# Fitting a minibinder to a rosid pectate lyase

The binder covers a surface of a rosid pectate lyase made of exposed strand backbone and neighboring loops, with hydrophobic patches and a positively charged end. Every structure and binding outcome here is predicted by computer, not measured.

Target sequence: MATSTTPLLLSCFMVHLASTFVFAHSTGNNYYNNTPQPLSKYIPKKPLLNVIDSCWRARPNWSSNRQALADCAIGFGKEATGGKYGAIYHVFDPSDDPANPKPGTLRYGAIQNDPLWIIFDKDMVITLKNELIMSSNKTIDGRGAKVEIADGPCVTISNVSHVIIHGISIHDCEPAKPGLNTPDHVGHRLGSDGDAISIIDSTNVWIDHCFLARSTDGLIDVIRASTAITISNNYFTQHDKVMLLGHSDQFTKDKIMKVTIAFNQFASGLTERMPRLPRGK

Starting binder, 65 residues: MKLEEAKELAIKYLKQAIESNQNNIFIIITEDIYLKATLLDDKEEKLAKIYYYTKDEEKEEIVKL

At the start, the binder's first helix lies against target V51, I74 and F263, while binder I27 and I29 pair through their backbones with target I261 and V259. Each mutant is compared with the parent, the best design so far.

## N21G and I28V

The mutant carrying N21G and I28V scores above the starting design and becomes the parent. Binder I28 rested on target F76; in the shifted pose, V28 packs against target V259 and takes over its backbone hydrogen bond. The strand pairing has slipped by one residue, perhaps eased by the smaller side chain. G21 gives up only a glancing loop contact, though its flexibility may contribute.

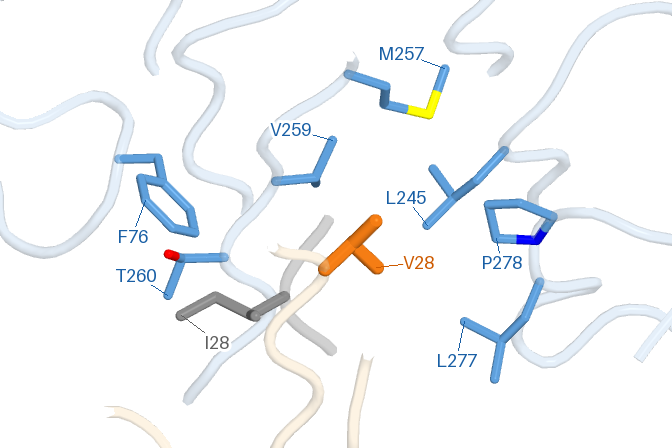
I28V near target F76, M257 and V259, with the old side chain gray, the new one orange and target residues blue. Only one of the repeated predictions is pictured each time, with dashes for its possible hydrogen bonds; the text counts only contacts that most of the models share.

## V28W and K43L

With V28W and K43L, the score falls far below the parent's. Binder W28 abandons the pairing with target V259 and lies on target F76 and T260 as the pose moves, suggesting that the indole is too bulky for valine's place. Loop residue L43 only grazes the target.

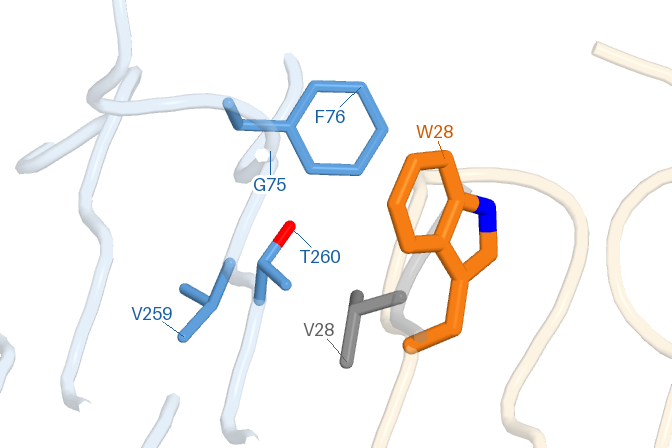
V28W near target F76, V259 and T260, with the old binder laid onto the new pose.

## F26Y and E31D

F26Y with E31D scores below the parent. Binder F26 paired with target I261 and packed among I261, P275 and L277, a nonpolar setting that may disfavor a hydroxyl. Y26 instead meets target A262 in a shifted pose. The shorter D31 also loses glutamate's salt bridge to target R279, so either edit could be responsible.

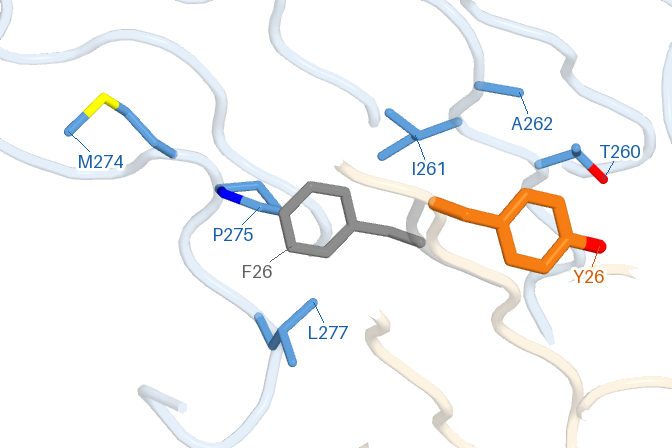
F26Y near target I261, A262, P275 and L277.

## Y53F and E58Q

Y53F and E58Q together score far below the parent. Binder Y53 lay against target R279 and K281, and E58 formed a salt bridge with K281; neither replacement holds a steady contact. This basic patch seems to favor the hydroxyl, the negative charge or both.

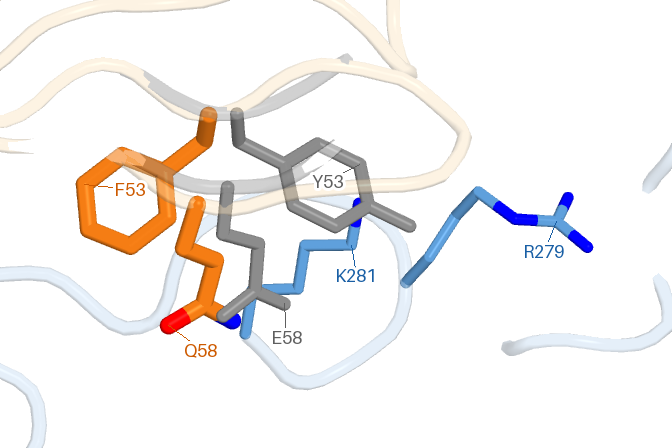
Y53F and E58Q near target R279 and K281.

## Y13P and K46M

Combining Y13P and K46M gives a score far below the parent's. Binder Y13 spanned target I74 and F263, whereas P13 reaches only I74. Proline probably distorts the helix too: the pose shifts and binder Q16 loses its contacts. A new contact from binder M46 to target Y42 does not compensate.

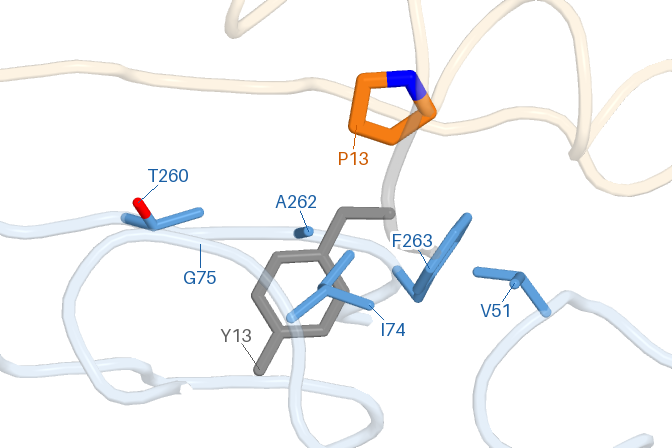
Y13P near target I74 and F263.

## K46A and K55N

The K46A and K55N mutant scores below the parent. Neither loop position touches the target steadily before or after. The pose moves and binder Q16 leaves target N50, but the contacts do not explain why.

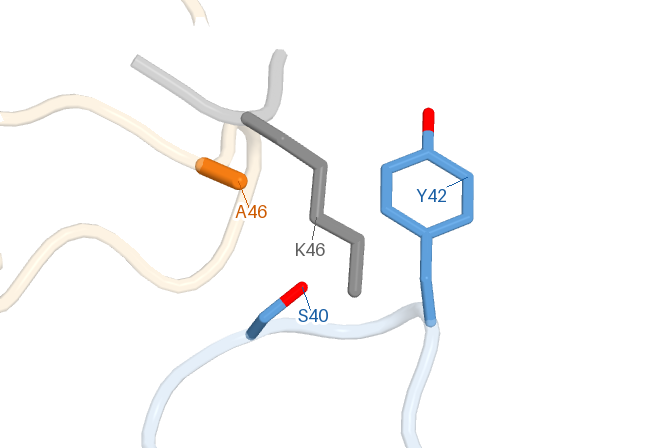
K46A near target S40 and Y42.

## Q16K and V28G

Q16K paired with V28G scores far below the parent, and no reliable pose emerges. Binder Q16 hydrogen-bonded to the target V51 backbone, while V28 paired with target V259. Lysine replaces a neutral amide with a charge, and glycine is a poor strand former, so both anchors may suffer.

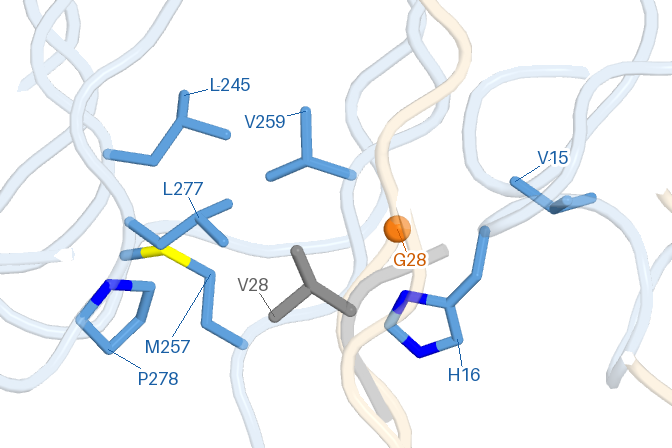
V28G near target M257 and V259.

## Q16E and N24E

Introducing Q16E and N24E puts the score far below the parent's. Binder E16 keeps a hydrogen bond to target V51 and touches F263, but loses packing on N50 and V51 in a shifted pose. E24 drops a faint contact with target I261. Added charge near these uncharged residues may be costly.

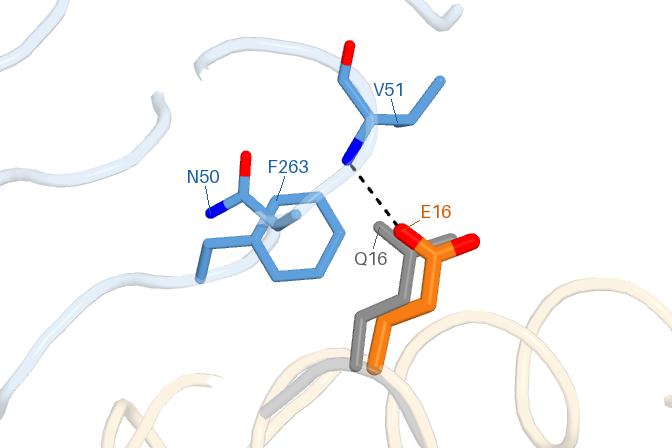
Q16E near target N50, V51 and F263.

## Q16H and E44V

The mutant with Q16H and E44V scores far below the parent. Binder H16 reproduces glutamine's contacts with target N50, V51 and F263, and position 44 stays off the interface. Although the pose shifts, these contacts leave the drop unexplained.

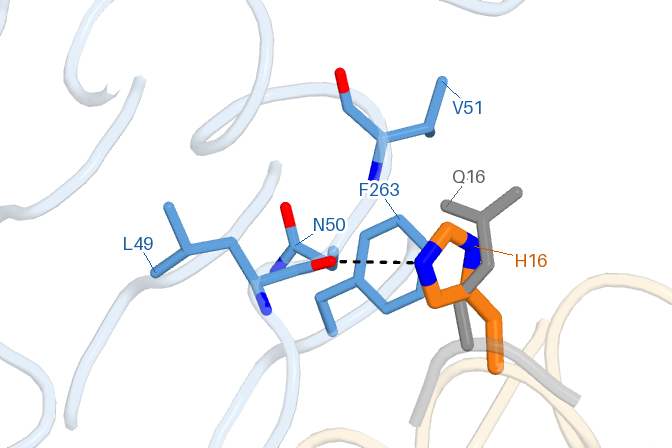
Q16H near target N50, V51 and F263.

## A17L and L39F

A17L plus L39F scores far below the parent. Binder position 17 touches target F263 with either side chain, but the pose moves and binder Q22 loses its hydrogen bond to that residue's backbone. Leucine may crowd a close fit, or F39, which has no steady target contact, may disturb the binder's own packing.

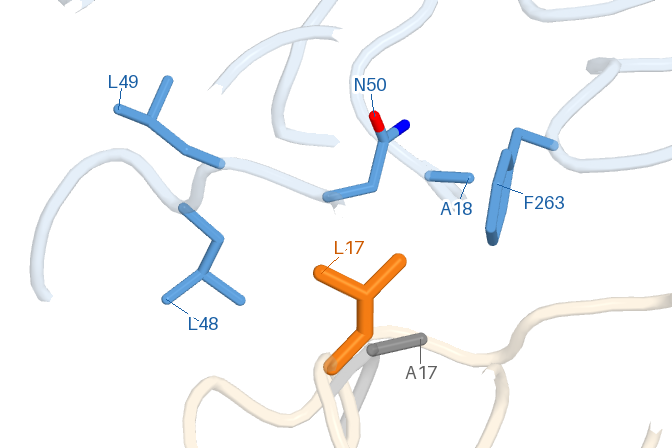
A17L near target F263, with the old binder laid onto the new pose.

## E19L and S20F

With E19L and S20F, the mutant scores above the parent and replaces it. Binder S20 had no steady partner in the parent; F20 packs on target L48 and L49, plausibly shielding these leucines from water. L19 gives up only glancing contacts. Binder Q22, N24 and V28 also gain packing, on target Q265, F266 and M257 respectively. The ring is the likelier contributor, though it is not tested alone.

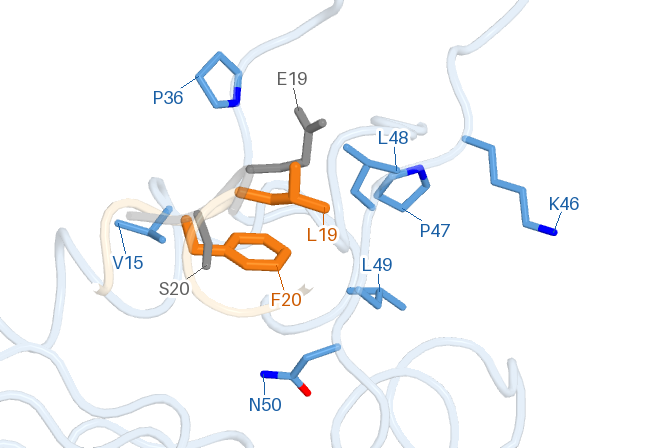
S20F and E19L near target P47, L48 and L49.

## F20K and I29V

F20K and I29V bring the score far below the new parent's. Binder K20 leaves target L48 and L49, poor partners for a charge, and just brushes N50. Binder I29 hydrogen-bonded to target K258, whereas V29 pairs with V259, as position 29 did at the start. Both lost packing and the shifted strand may matter.

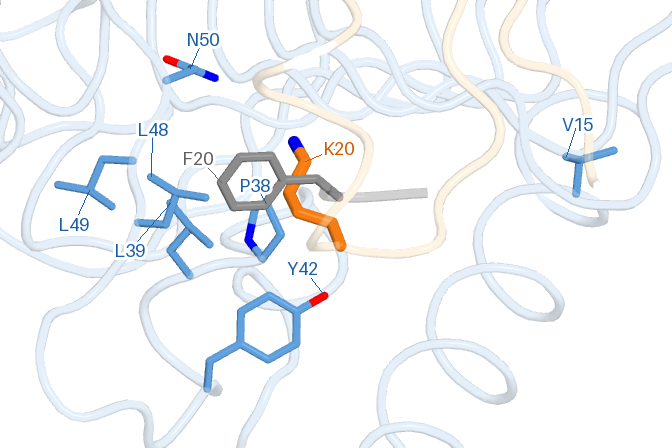
F20K near target L48, L49 and N50.

## Q22N and Y53F

The pair Q22N and Y53F scores far below the parent. Binder Q22 hydrogen-bonded to the target F263 backbone and packed along F263 to Q265. The shorter N22 bonds to target N264 instead and no longer reaches Q265. F53 again loses target R279 and K281, hinting that the tyrosine hydroxyl helps hold the ring there.

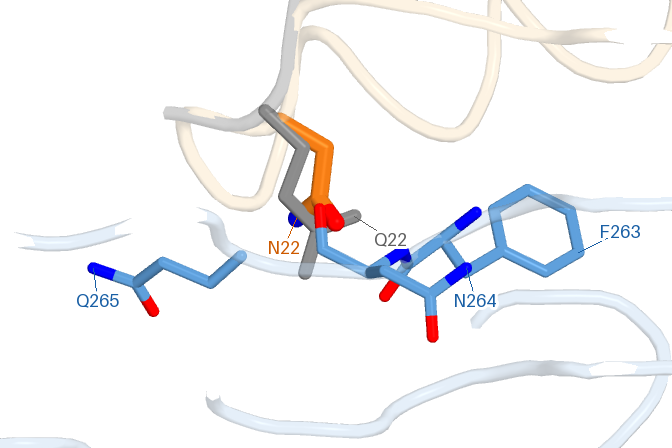
Q22N near target F263, N264 and Q265.

## I29L and Y34F

Making I29L and Y34F leaves the score below the parent's. Binder L29 trades the bond to target K258 for pairing with V259 and packing on L245, M257 and P278. The strand returns to its starting register, and binder Q22 loses target F263. Without its hydroxyl, F34 loses the hydrogen bond to the target P278 backbone and keeps only L277. These losses apparently outweigh the new packing.

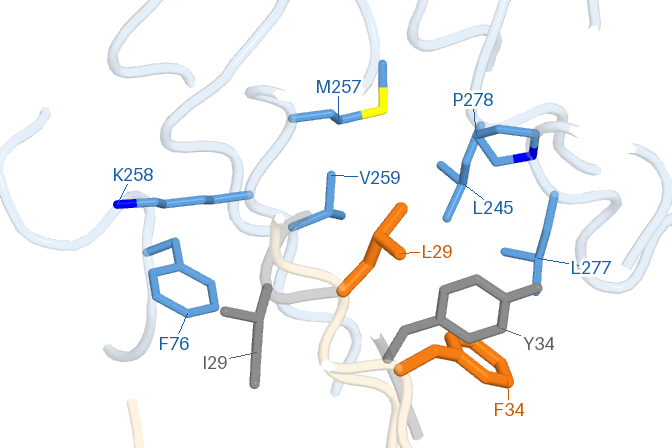
I29L and Y34F near target L245, V259, L277 and P278.

## F20P and F26M

The F20P and F26M mutant scores below the parent. Binder P20, ill suited to a helix, leaves target L48 and L49, although binder I18 moves onto them. M26 preserves the pairing with target I261 and exchanges L277 for F266. The helix may be the larger problem, since binder Q16 also loses its bond to target V51.

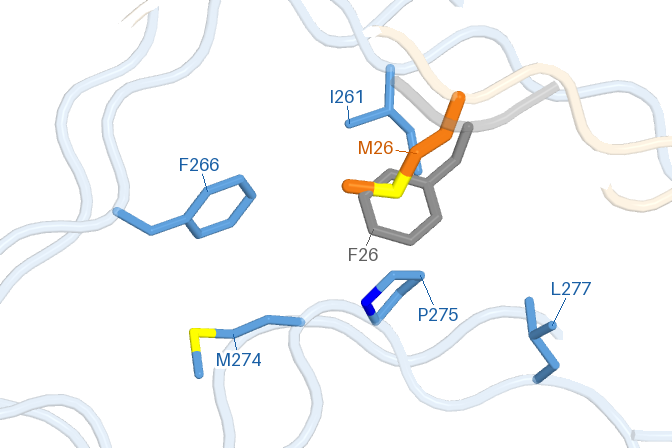
F26M near target I261, F266, P275 and L277.

## Q22N and D32L

Q22N combined with D32L scores far below the parent, with no dependable pose. Leucine cannot form the salt bridge that binder D32 made with target R279, and asparagine shortens the side chain that reached the target F263 backbone. Either change could unsettle the complex.

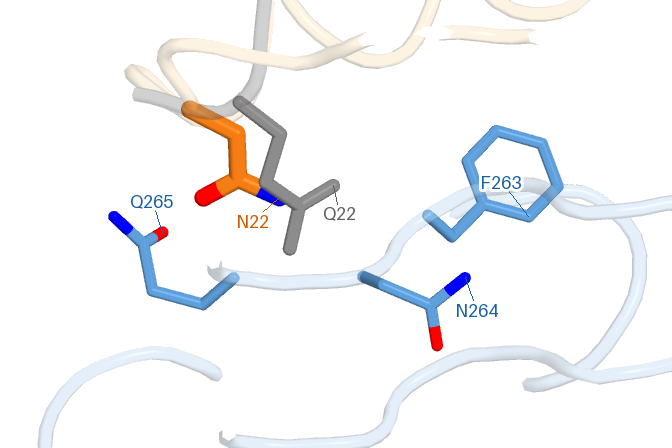
Q22N near target F263, N264 and Q265, with the mutant laid onto the parent's pose.

## Q22T and V28M

For Q22T and V28M, the score is far below the parent's. Binder T22 keeps its packing but loses the hydrogen bond to target F263. M28 still pairs with target V259 and extends to L245 and P278, while binder T30 and Y34 lose their bonds to target M257 and P278. The longer side chain may displace these neighbors.

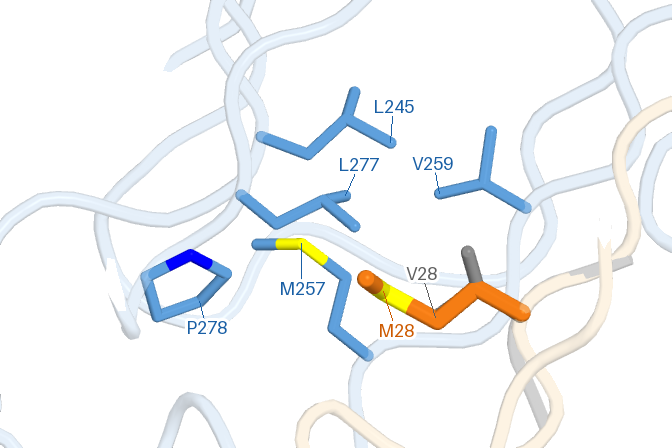
V28M near target L245, M257, V259 and P278.

## What this target wants from a binder

The best design carries E19L, S20F, N21G and I28V. It scores far above the start, and its predicted interface is confident.

Final binder: MKLEEAKELAIKYLKQAILFGQNNIFIVITEDIYLKATLLDDKEEKLAKIYYYTKDEEKEEIVKL

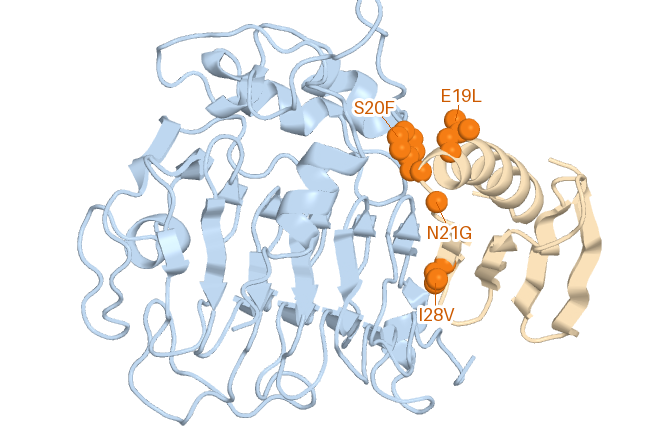
The final complex, with the target pale blue, the binder pale orange and side chains that differ from the start as orange spheres.

Because the edits come in pairs, individual preferences remain inferences. The predictions favor a binder strand whose positions 26, 28 and 30 pair with target I261, V259 and M257, with a nonpolar ring at 26 and a compact valine at 28.

Along the binder's helix, they favor tyrosine at 13 and a small alanine at 17 against target F263, and phenylalanine at 20 over target L48 and L49. Glutamines at binder 16 and 22 supply neutral amides that reach the backbone of target V51 and F263. At the basic end, binder E31, D32 and E58 complement target R279 and K281, supported by tyrosines at binder 34 and 53.

The predictions disfavor proline in the helix, charge at binder 16 or 20, a shorter side chain at 22, and either glycine or added bulk at 28. They also argue against removing the acids and tyrosine hydroxyls that face the target's basic end.